User: The target is the FAD-binding FR-type domain of ferric siderophore reductase from Shewanella frigidimarina.

Target sequence: SPTRLTYISDIIEISPYLRRLVLSGEQLANFPADQQGAYVKVLIPQPGETTVNMTLTGPNAAIKRSYTIREFDPVRGQLSLDFVINKHTGPATDWAKLANVGDTVAIAGPGPLKMNRFD

Starting antibody Fv, with heavy (HC) and light (LC) chains each numbered sequentially: VH: QVQLVQSGAEVKKPGASVKVSCKASGYTFTSYYINWVRQAPGQGLEWMGWIVPKAGITDYAQKVQGRVTMTADTSTSTAYMDLRSLRSDDTAVYYCARQGLRESERGEIVWGQGTTVTVSS VL: DIVMTQTPLSLSVTPGQPASISCKSSQSYVYKNSDAVLYWYLQKPGQPPQLLIYEVSNRASGVPDRFSGSGSGTDFTLKISRVEAEDVGIYYCMQMIGNKQTFGQGTKVEIK

Computed backbone of the complex, before any changes:
């Protein structure tokens, strides 16, 4: 899956435990439409780092965590991801609590569409 | 008070480069992006690109792709637009404009005063 | 590539009379609020552009209510209910897709 560099264009506090990050950037121009329910992997900096090295492997590689695509707006080129915060400690949760508009976010995917068939 | 103050007018020969600065004040520089728009004499507005200052992420208009570099220095709250391999049809007034990234801020646009760049032999 | 076409290119208006400017996009962008990324600017002589309308119909701060925007799909309109001397200048529409901006060619508004 190609890695895309994005930036946070909006942060929406859905609840004390749920924060929506809106991602934008040119590398989302070819992001596929109709991916609600699919996921992306968010590349999280190692603890103590502020940037992600996407070429490293092993213990210094970026921490990858899967997040469900809330929405992709192809006109604005905006990808929305919801992060659980203030419930557990972990690298993705901690990172999402401190994220700001204008920060870089690297993502990979989308992954295969994982729709539950509740027919 | 939000202000964008641009560097002064430039006269250049074809083949040279120009670097226009845009000094921002009165707001959190890293929370907004900077657009660059130019206007040739007697012509309309032409978008050149934008930069997200903190991330350093840019997007350039196709017409200037390969010749333009946009940068930002967050320690001085200054954005730069460097245009290389100048041609006579690059003669224009170059504007920087700050625009909000968030949906609630999309109507918050502030323009610099413009920088005239003249390219002539 | 997106082309934004404005009509008319020039407009001469008697003071106090209405004016209307059309802006057509070469492509229809429909996604929930997709047509809400259409902007209108006024550029007065010797000045930088100033924002009048953002996202089709929202007036920017300080813009008088005689200015209104409307439209959807590929067709958008800026209306000035009563043109005043200070409204002279060139009006531009601009569509923003994925933060890429495309301006129309401009409409010059004059007082006759």
């Amino acid at each position: 899956s190609p890695t895309r560099l994005t930036y946070i264009s909006d942060i929406i506090e859905i609840s004390p435990y749920l924060r929506r990050l809106v991602l934008s950037g040119e590398q989302l121009a070819n992001f596929p439409a109709d991916q609600q329910g699919a996921y992306v992997k968010v590349l999280i900096p190692q603890p103590g780092e502020t940037t992600v090295n996407m070429t490293l492997t092993g213990p210094n590689a970026a921490i990858k965590r899967s997040y469900t695509i809330r929405e992709f707006d192809p006109v604005r080129g905006q990808l929305s991801l919801d992060f659980v915060i203030n419930k557990h400690t972990g690298p993705a949760t901690d990172w999402a609590k401190l994220a700001n508009v204008g920060d870089t976010v690297a993502i990979a995917g989308p992954g295969p569409l994982k729709m539950n068939r509740f027919d | 008070q939000v202000q964008l103050v641009q560097s002064g007018a430039e006269v250049k020969k074809p083949g040279a480069s120009v670097k226009v600065s845009c000094k921002a004040s009165g707001y959190t520089f890293t929370s907004y992006y900077i657009n660059w728009v130019r206007q040739a004499p007697g012509q309309g507005l032409e978008w050149m690109g934008w930069i997200v200052p903190k991330a350093g992420i840019t997007d350039y208009a196709q017409k200037v792709q390969g010749r333009v570099t946009m940068t930002a220095d967050t320690s001085t709250s200054t954005a730069y637009m460097d245009l290389r391999s100048l041609r006579s049809d690059d003669t224009a007034v170059y504007y920087c404009a700050r625009q909000g990234l968030r949906e609630s801020e999309r109507g918050e646009i502030v323009w610099g005063q413009g920088t005239t760049v003249t390219v002539s032999s | 590539d997106i082309v934004m076409t404005q009509t008319p290119l020039s407009l001469s208006v008697t003071p106090g009379q209405p004016a209307s400017i059309s802006c057509k996009s070469s492509q229809s962008y429909v996604y929930k609020n997709s047509d809400a990324v259409l902007y209108w600017y006024l550029q007065k002589p010797g000045q930088p552009p100033q924002l009048l309308i953002y996202e089709v119909s929202n007036r920017a701060s300080g813009v008088p209510d005689r200015f209104s925007g409307s439209g959807s799909g590929t067709d958008f309109t800026l209306k000035i209910s009563r043109v005043e001397a200070e409204d002279v200048g060139i009006y531009y529409c601009m569509q923003m897709i994925g933060n890429k901006q495309t301006f129309g060619q401009g409409t010059k508004v004059e007082i006759k």

Expert: Every structure and binding effect discussed here is a computational prediction, not a measurement.

User: Does HC E103T make the binder–target association less stable?

Expert: Yes, the predicted association becomes far less stable. HC E103, in CDR-H3, only grazes target D10, yet with threonine there the antibody cannot be placed reliably on the target. So slight a contact does not explain the loss.

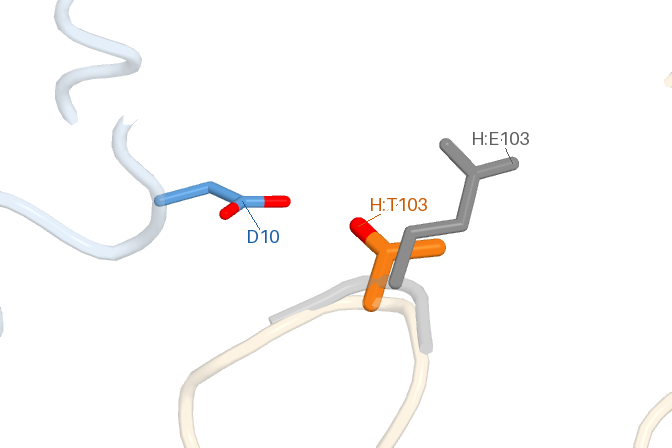
HC E103T near target D10, with the old side chain gray, the new one orange and the target blue. Here and below, any dashes link polar atoms that lie close in one sampled model; the text goes by what most predictions agree on, which may be fewer bonds.

User: What happens to binding in the LC K32R mutant?

Expert: It likely stays put in the prediction. Either side chain at this CDR-L1 position forms a salt bridge with target E71, though arginine also approaches the positive target R70. Keeping the charge seems to preserve the role, and the starting design stays.

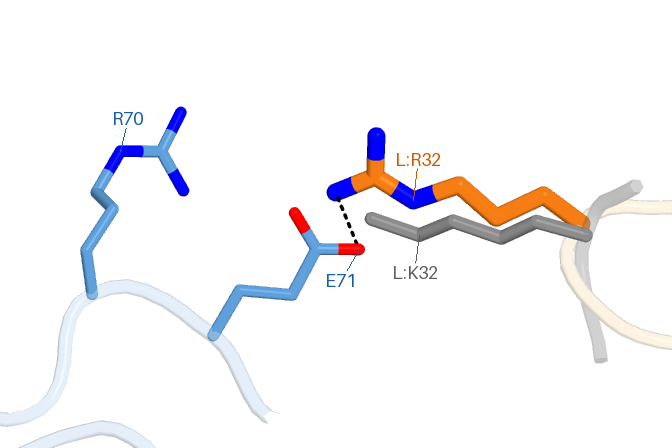
LC K32R beside target R70 and E71.

User: Can you tell me how binding shifts, if at all, with LC Y29R plus LC Y31H?

Expert: Predicted binding shifts sharply downward. In CDR-L1, LC Y29 rests against target V75, while LC Y31 lies across target E71, D73, P74 and V75, hydrogen bonding to E71 and the F72 backbone. The mutant has no dependable bound arrangement. Losing that aromatic surface is a plausible cause, but neither substitution can be singled out.

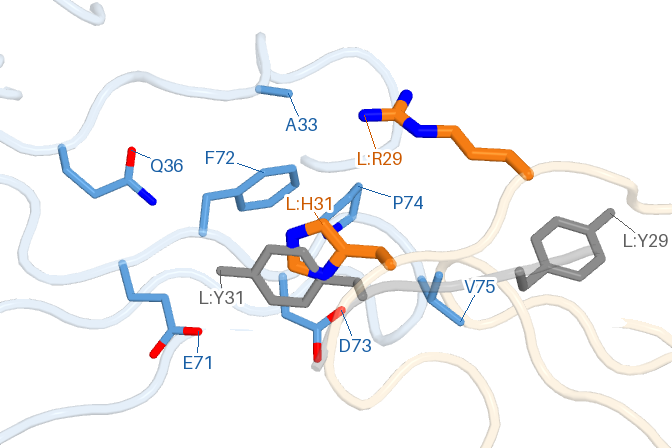
LC Y29R and Y31H with the target stretch from E71 to V75.

User: Is binding to the target enhanced by LC S34V?

Expert: No, it is predicted to be diminished. LC S34, in CDR-L1, has no consistent target contact, and valine merely brushes target R76. A hydrophobic branch may suit this charged neighborhood poorly, even though a salt bridge appears elsewhere between LC K100 and target E26.

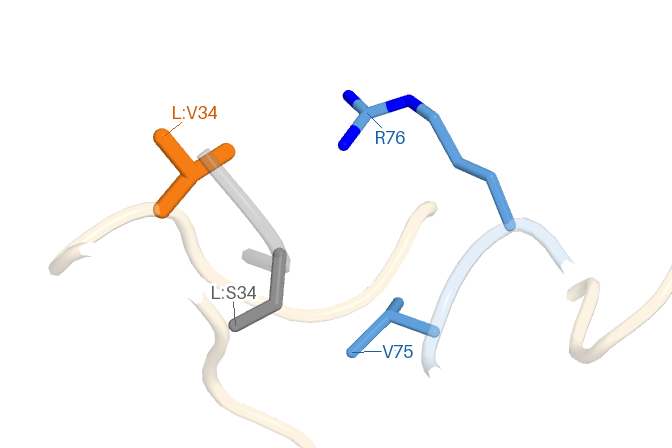
LC S34V near target V75 and R76.

User: Does LC V37E make the association less stable?

Expert: Yes, the modelled association is less stable. LC V37, in CDR-L1, sits against target R76, and glutamate keeps that contact while adding a salt bridge. However, LC K32 loses its bridge to target E71, and HC K54 loses its packing against target G102. These losses may outweigh the new charge pair.

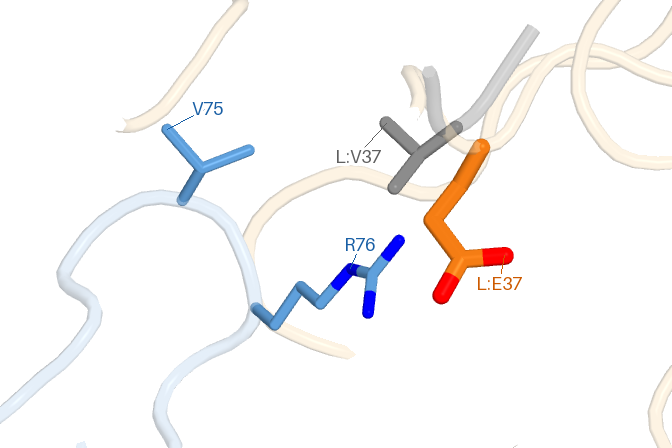
LC V37E beside target V75 and R76.

User: What happens to binding with HC S31N?

Expert: It is expected to stay about the same. HC S31, in CDR-H1, makes no lasting contact, and asparagine only just reaches target V101. The position seems peripheral, and the substitution is not kept.

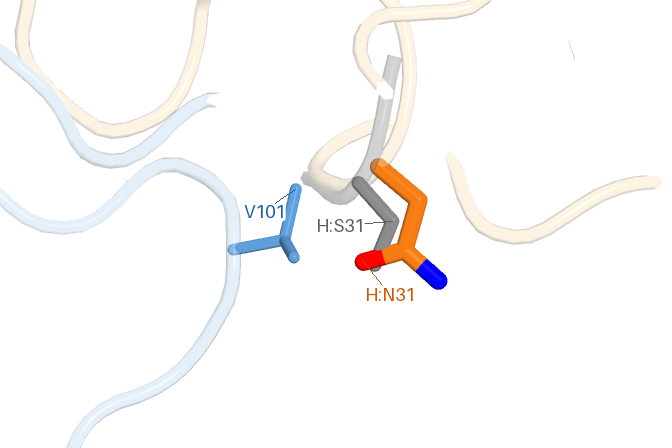
HC S31N near target V101.

User: How does binding shift, if at all, with HC A55T?

Expert: It shifts far downward in the prediction. HC A55, in CDR-H2, nestles against target T104, whereas the threonine mutant finds no convincing fit. Threonine branches right beside the backbone and may be too bulky here.

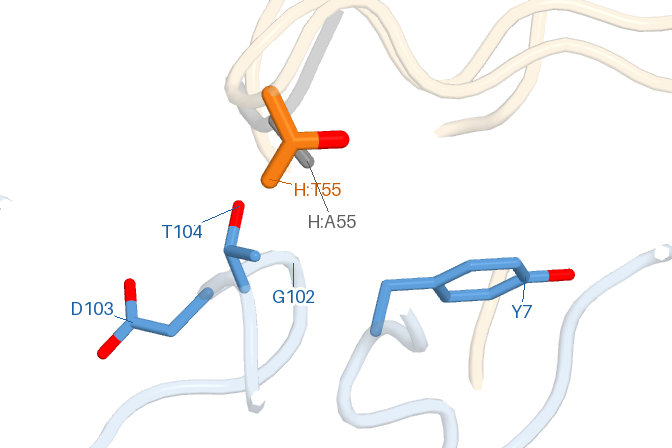
HC A55T with target Y7, G102, D103 and T104.

User: Is binding enhanced by HC R102W together with HC R106E?

Expert: No, computed binding is greatly diminished. In CDR-H3, HC R102 forms a salt bridge with target D10, contacts target V101 and hydrogen bonds to the backbone of target S9 and I11. HC R106 just lies near the like-charged target R76. The mutant's placement is uncertain. Tryptophan cannot replace the charge pairing, a likely cost, although the two substitutions are not separated.

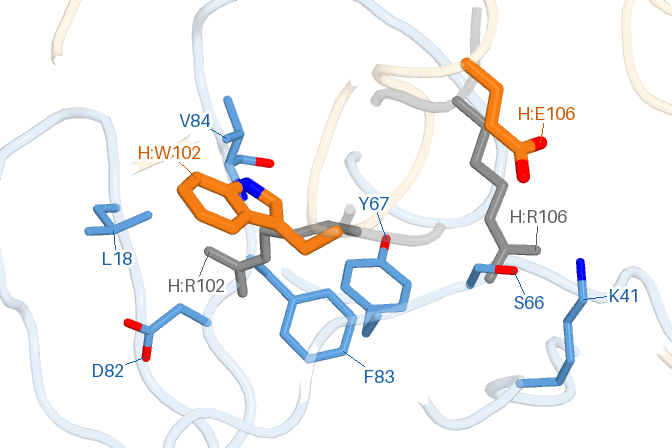
HC R102W and R106E, with the old binder overlaid on the new pose and target residues including L18, K41, Y67 and F83.

User: Does HC I57H with HC D59N make the association less stable?

Expert: No, it is predicted to become more stable. In CDR-H2, HC I57 lies against target T6 and Y7. Histidine keeps both contacts, reaches target L5, and hydrogen bonds to target T104 and the T6 backbone, though HC A55 loses its packing there. Asparagine at HC 59 still touches target E26, without aspartate's like charge. Added hydrogen bonds, reduced repulsion or both could be responsible. This becomes the best design so far.

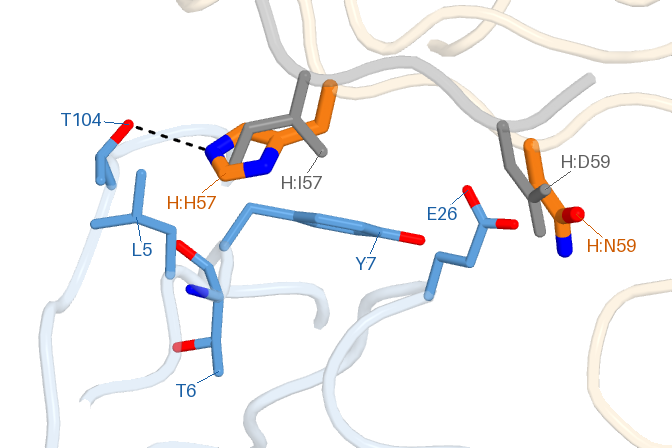
HC I57H and D59N with target L5, T6, Y7, E26 and T104.

User: What happens to binding when LC S34R is added?

Expert: Predicted binding goes up. In the best design so far, LC S34 hydrogen bonds to target R76. Arginine instead lies against R76 and forms a salt bridge with target D73. Its reach and charge, which valine lacks, appear to outweigh having a positive neighbor. The substitution is carried forward.

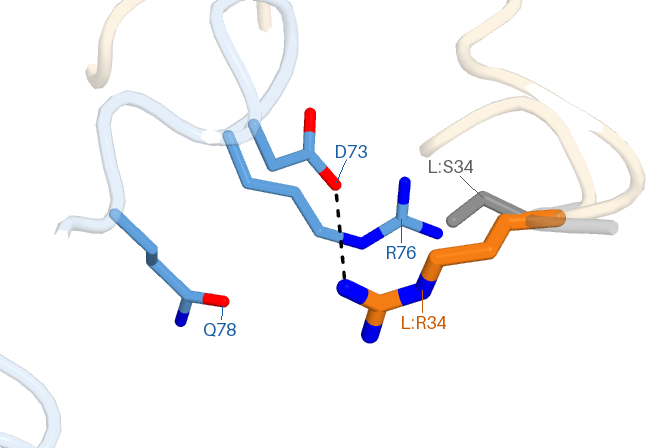
LC S34R with target D73, R76 and Q78.

User: Can you tell me how binding shifts with HC A55S plus LC G98R?

Expert: It shifts upward in the prediction. HC A55 now only skims target G102 and T104, while serine hydrogen bonds to the G102 backbone without threonine's bulk. In CDR-L3, LC R98 keeps glycine's backbone hydrogen bond to target V75 and adds packing against target A29, R76 and G77. HC N59 also gains a hydrogen bond to target E26. Either substitution could drive the gain, and both join the best design so far.

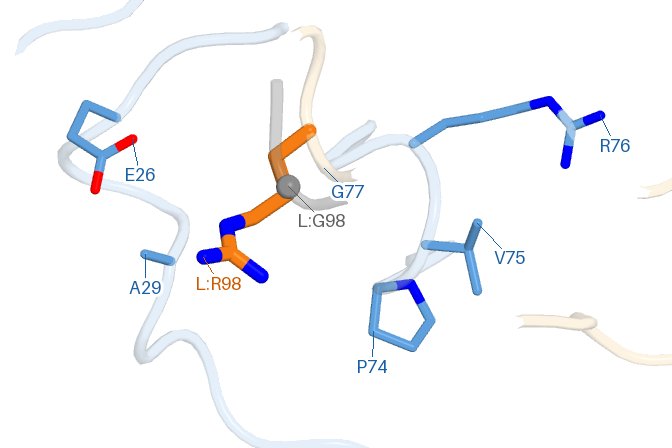
LC G98R with target E26, A29 and P74 through G77.

User: Is binding enhanced by HC H57I with LC R34S?

Expert: No, it is expected to be much diminished. Isoleucine contacts target L5 and Y7 but cannot make histidine's hydrogen bonds, and serine gives up the salt bridge with target D73. HC S55 also loses its bond to target G102. This suggests that at least one of the replaced residues matters, and both stay.

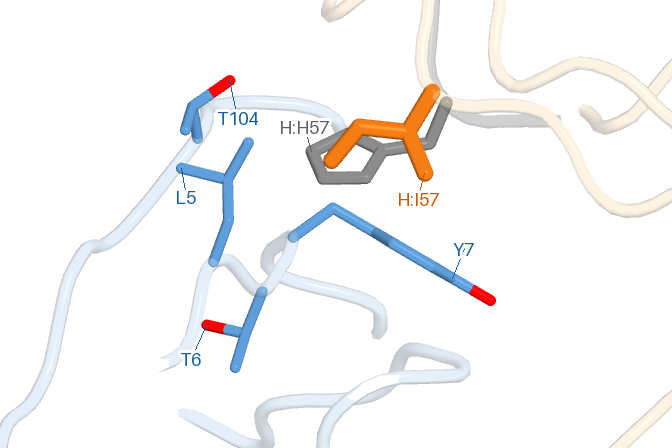
HC H57I with target L5, T6, Y7 and T104.

User: Does HC K54L plus LC Y29G make the association less stable?

Expert: Yes, the computed association is far less stable. Leucine in CDR-H2 keeps lysine's contact with target G102 but loses the salt bridge to target D103. LC 29 hardly meets target V75 before or after. In CDR-H3, HC L101 and R102 also lose contacts with target S9. The lost charge pair and a more flexible CDR-L1 could both contribute.

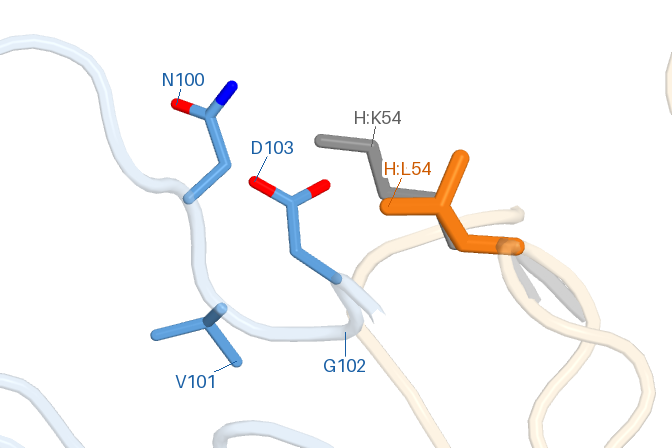
HC K54L beside target N100 through D103.

User: What happens to binding with HC K54T alone?

Expert: It is predicted to go down. The short, neutral threonine scarcely reaches target G102 and D103, so the salt bridge disappears, along with some contacts elsewhere. Both mutants at this position lose that bridge and fare worse, which suggests that lysine's length and charge matter.

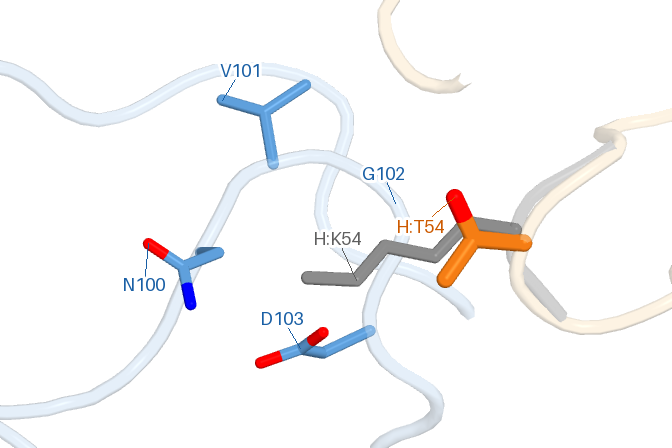
HC K54T beside target N100 through D103.

User: How does binding shift, if at all, with HC H57S and LC R98E?

Expert: Modelled binding shifts steeply downward, and no trustworthy complex emerges. Serine is probably too short to cover target L5 through Y7 and reach T104 as histidine does. Glutamate replaces an arginine lying against target A29, R76 and G77, and might be repelled by target E26. Their separate effects are unknown.

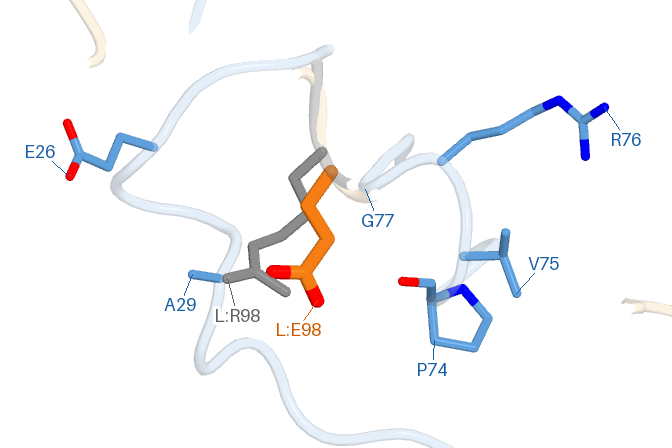
LC R98E with target E26, A29 and P74 through G77.

User: Which design is best overall?

Expert: The one carrying HC A55S, I57H and D59N with LC S34R and G98R. It is predicted to bind far better than the start, with a confidently modelled interface.

Its sequence: VH: QVQLVQSGAEVKKPGASVKVSCKASGYTFTSYYINWVRQAPGQGLEWMGWIVPKSGHTNYAQKVQGRVTMTADTSTSTAYMDLRSLRSDDTAVYYCARQGLRESERGEIVWGQGTTVTVSS VL: DIVMTQTPLSLSVTPGQPASISCKSSQSYVYKNRDAVLYWYLQKPGQPPQLLIYEVSNRASGVPDRFSGSGSGTDFTLKISRVEAEDVGIYYCMQMIRNKQTFGQGTKVEIK

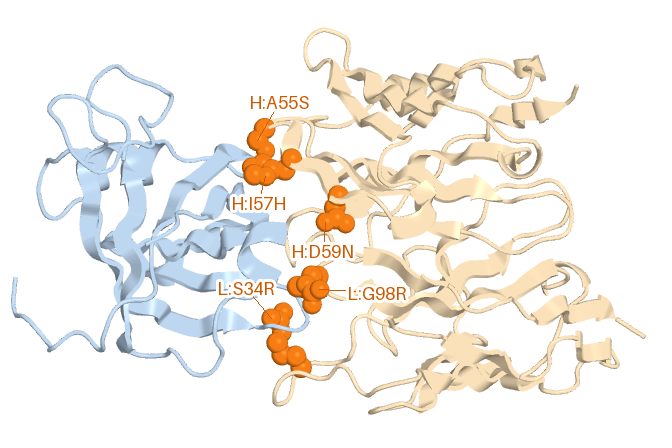
The whole final complex, with the target pale blue, the binder pale orange and side chains that differ from the start as orange spheres.

User: What does this target want from a binder?

Expert: The predictions favor aromatic and hydrophobic side chains around target Y7, supplied by HC Y33, W50, V52 and L101, though no mutant tests these. Nearby, they favor a ring that both packs and hydrogen bonds at HC 57, a small residue at HC 55 and a neutral amide at HC 59. Long positive side chains at HC 54, HC 102 and LC 34 pair with target D103, D10 and D73, respectively. LC Y31, V37 and R98 cover the target stretch from E71 to G77. Several of these preferences rest on paired substitutions.

The predictions argue against removing those positive charges or the CDR-L1 tyrosines, and against threonine at HC 55 or HC 103, valine at LC 34 and glutamate at LC 37, where even a new salt bridge comes with weaker predicted binding.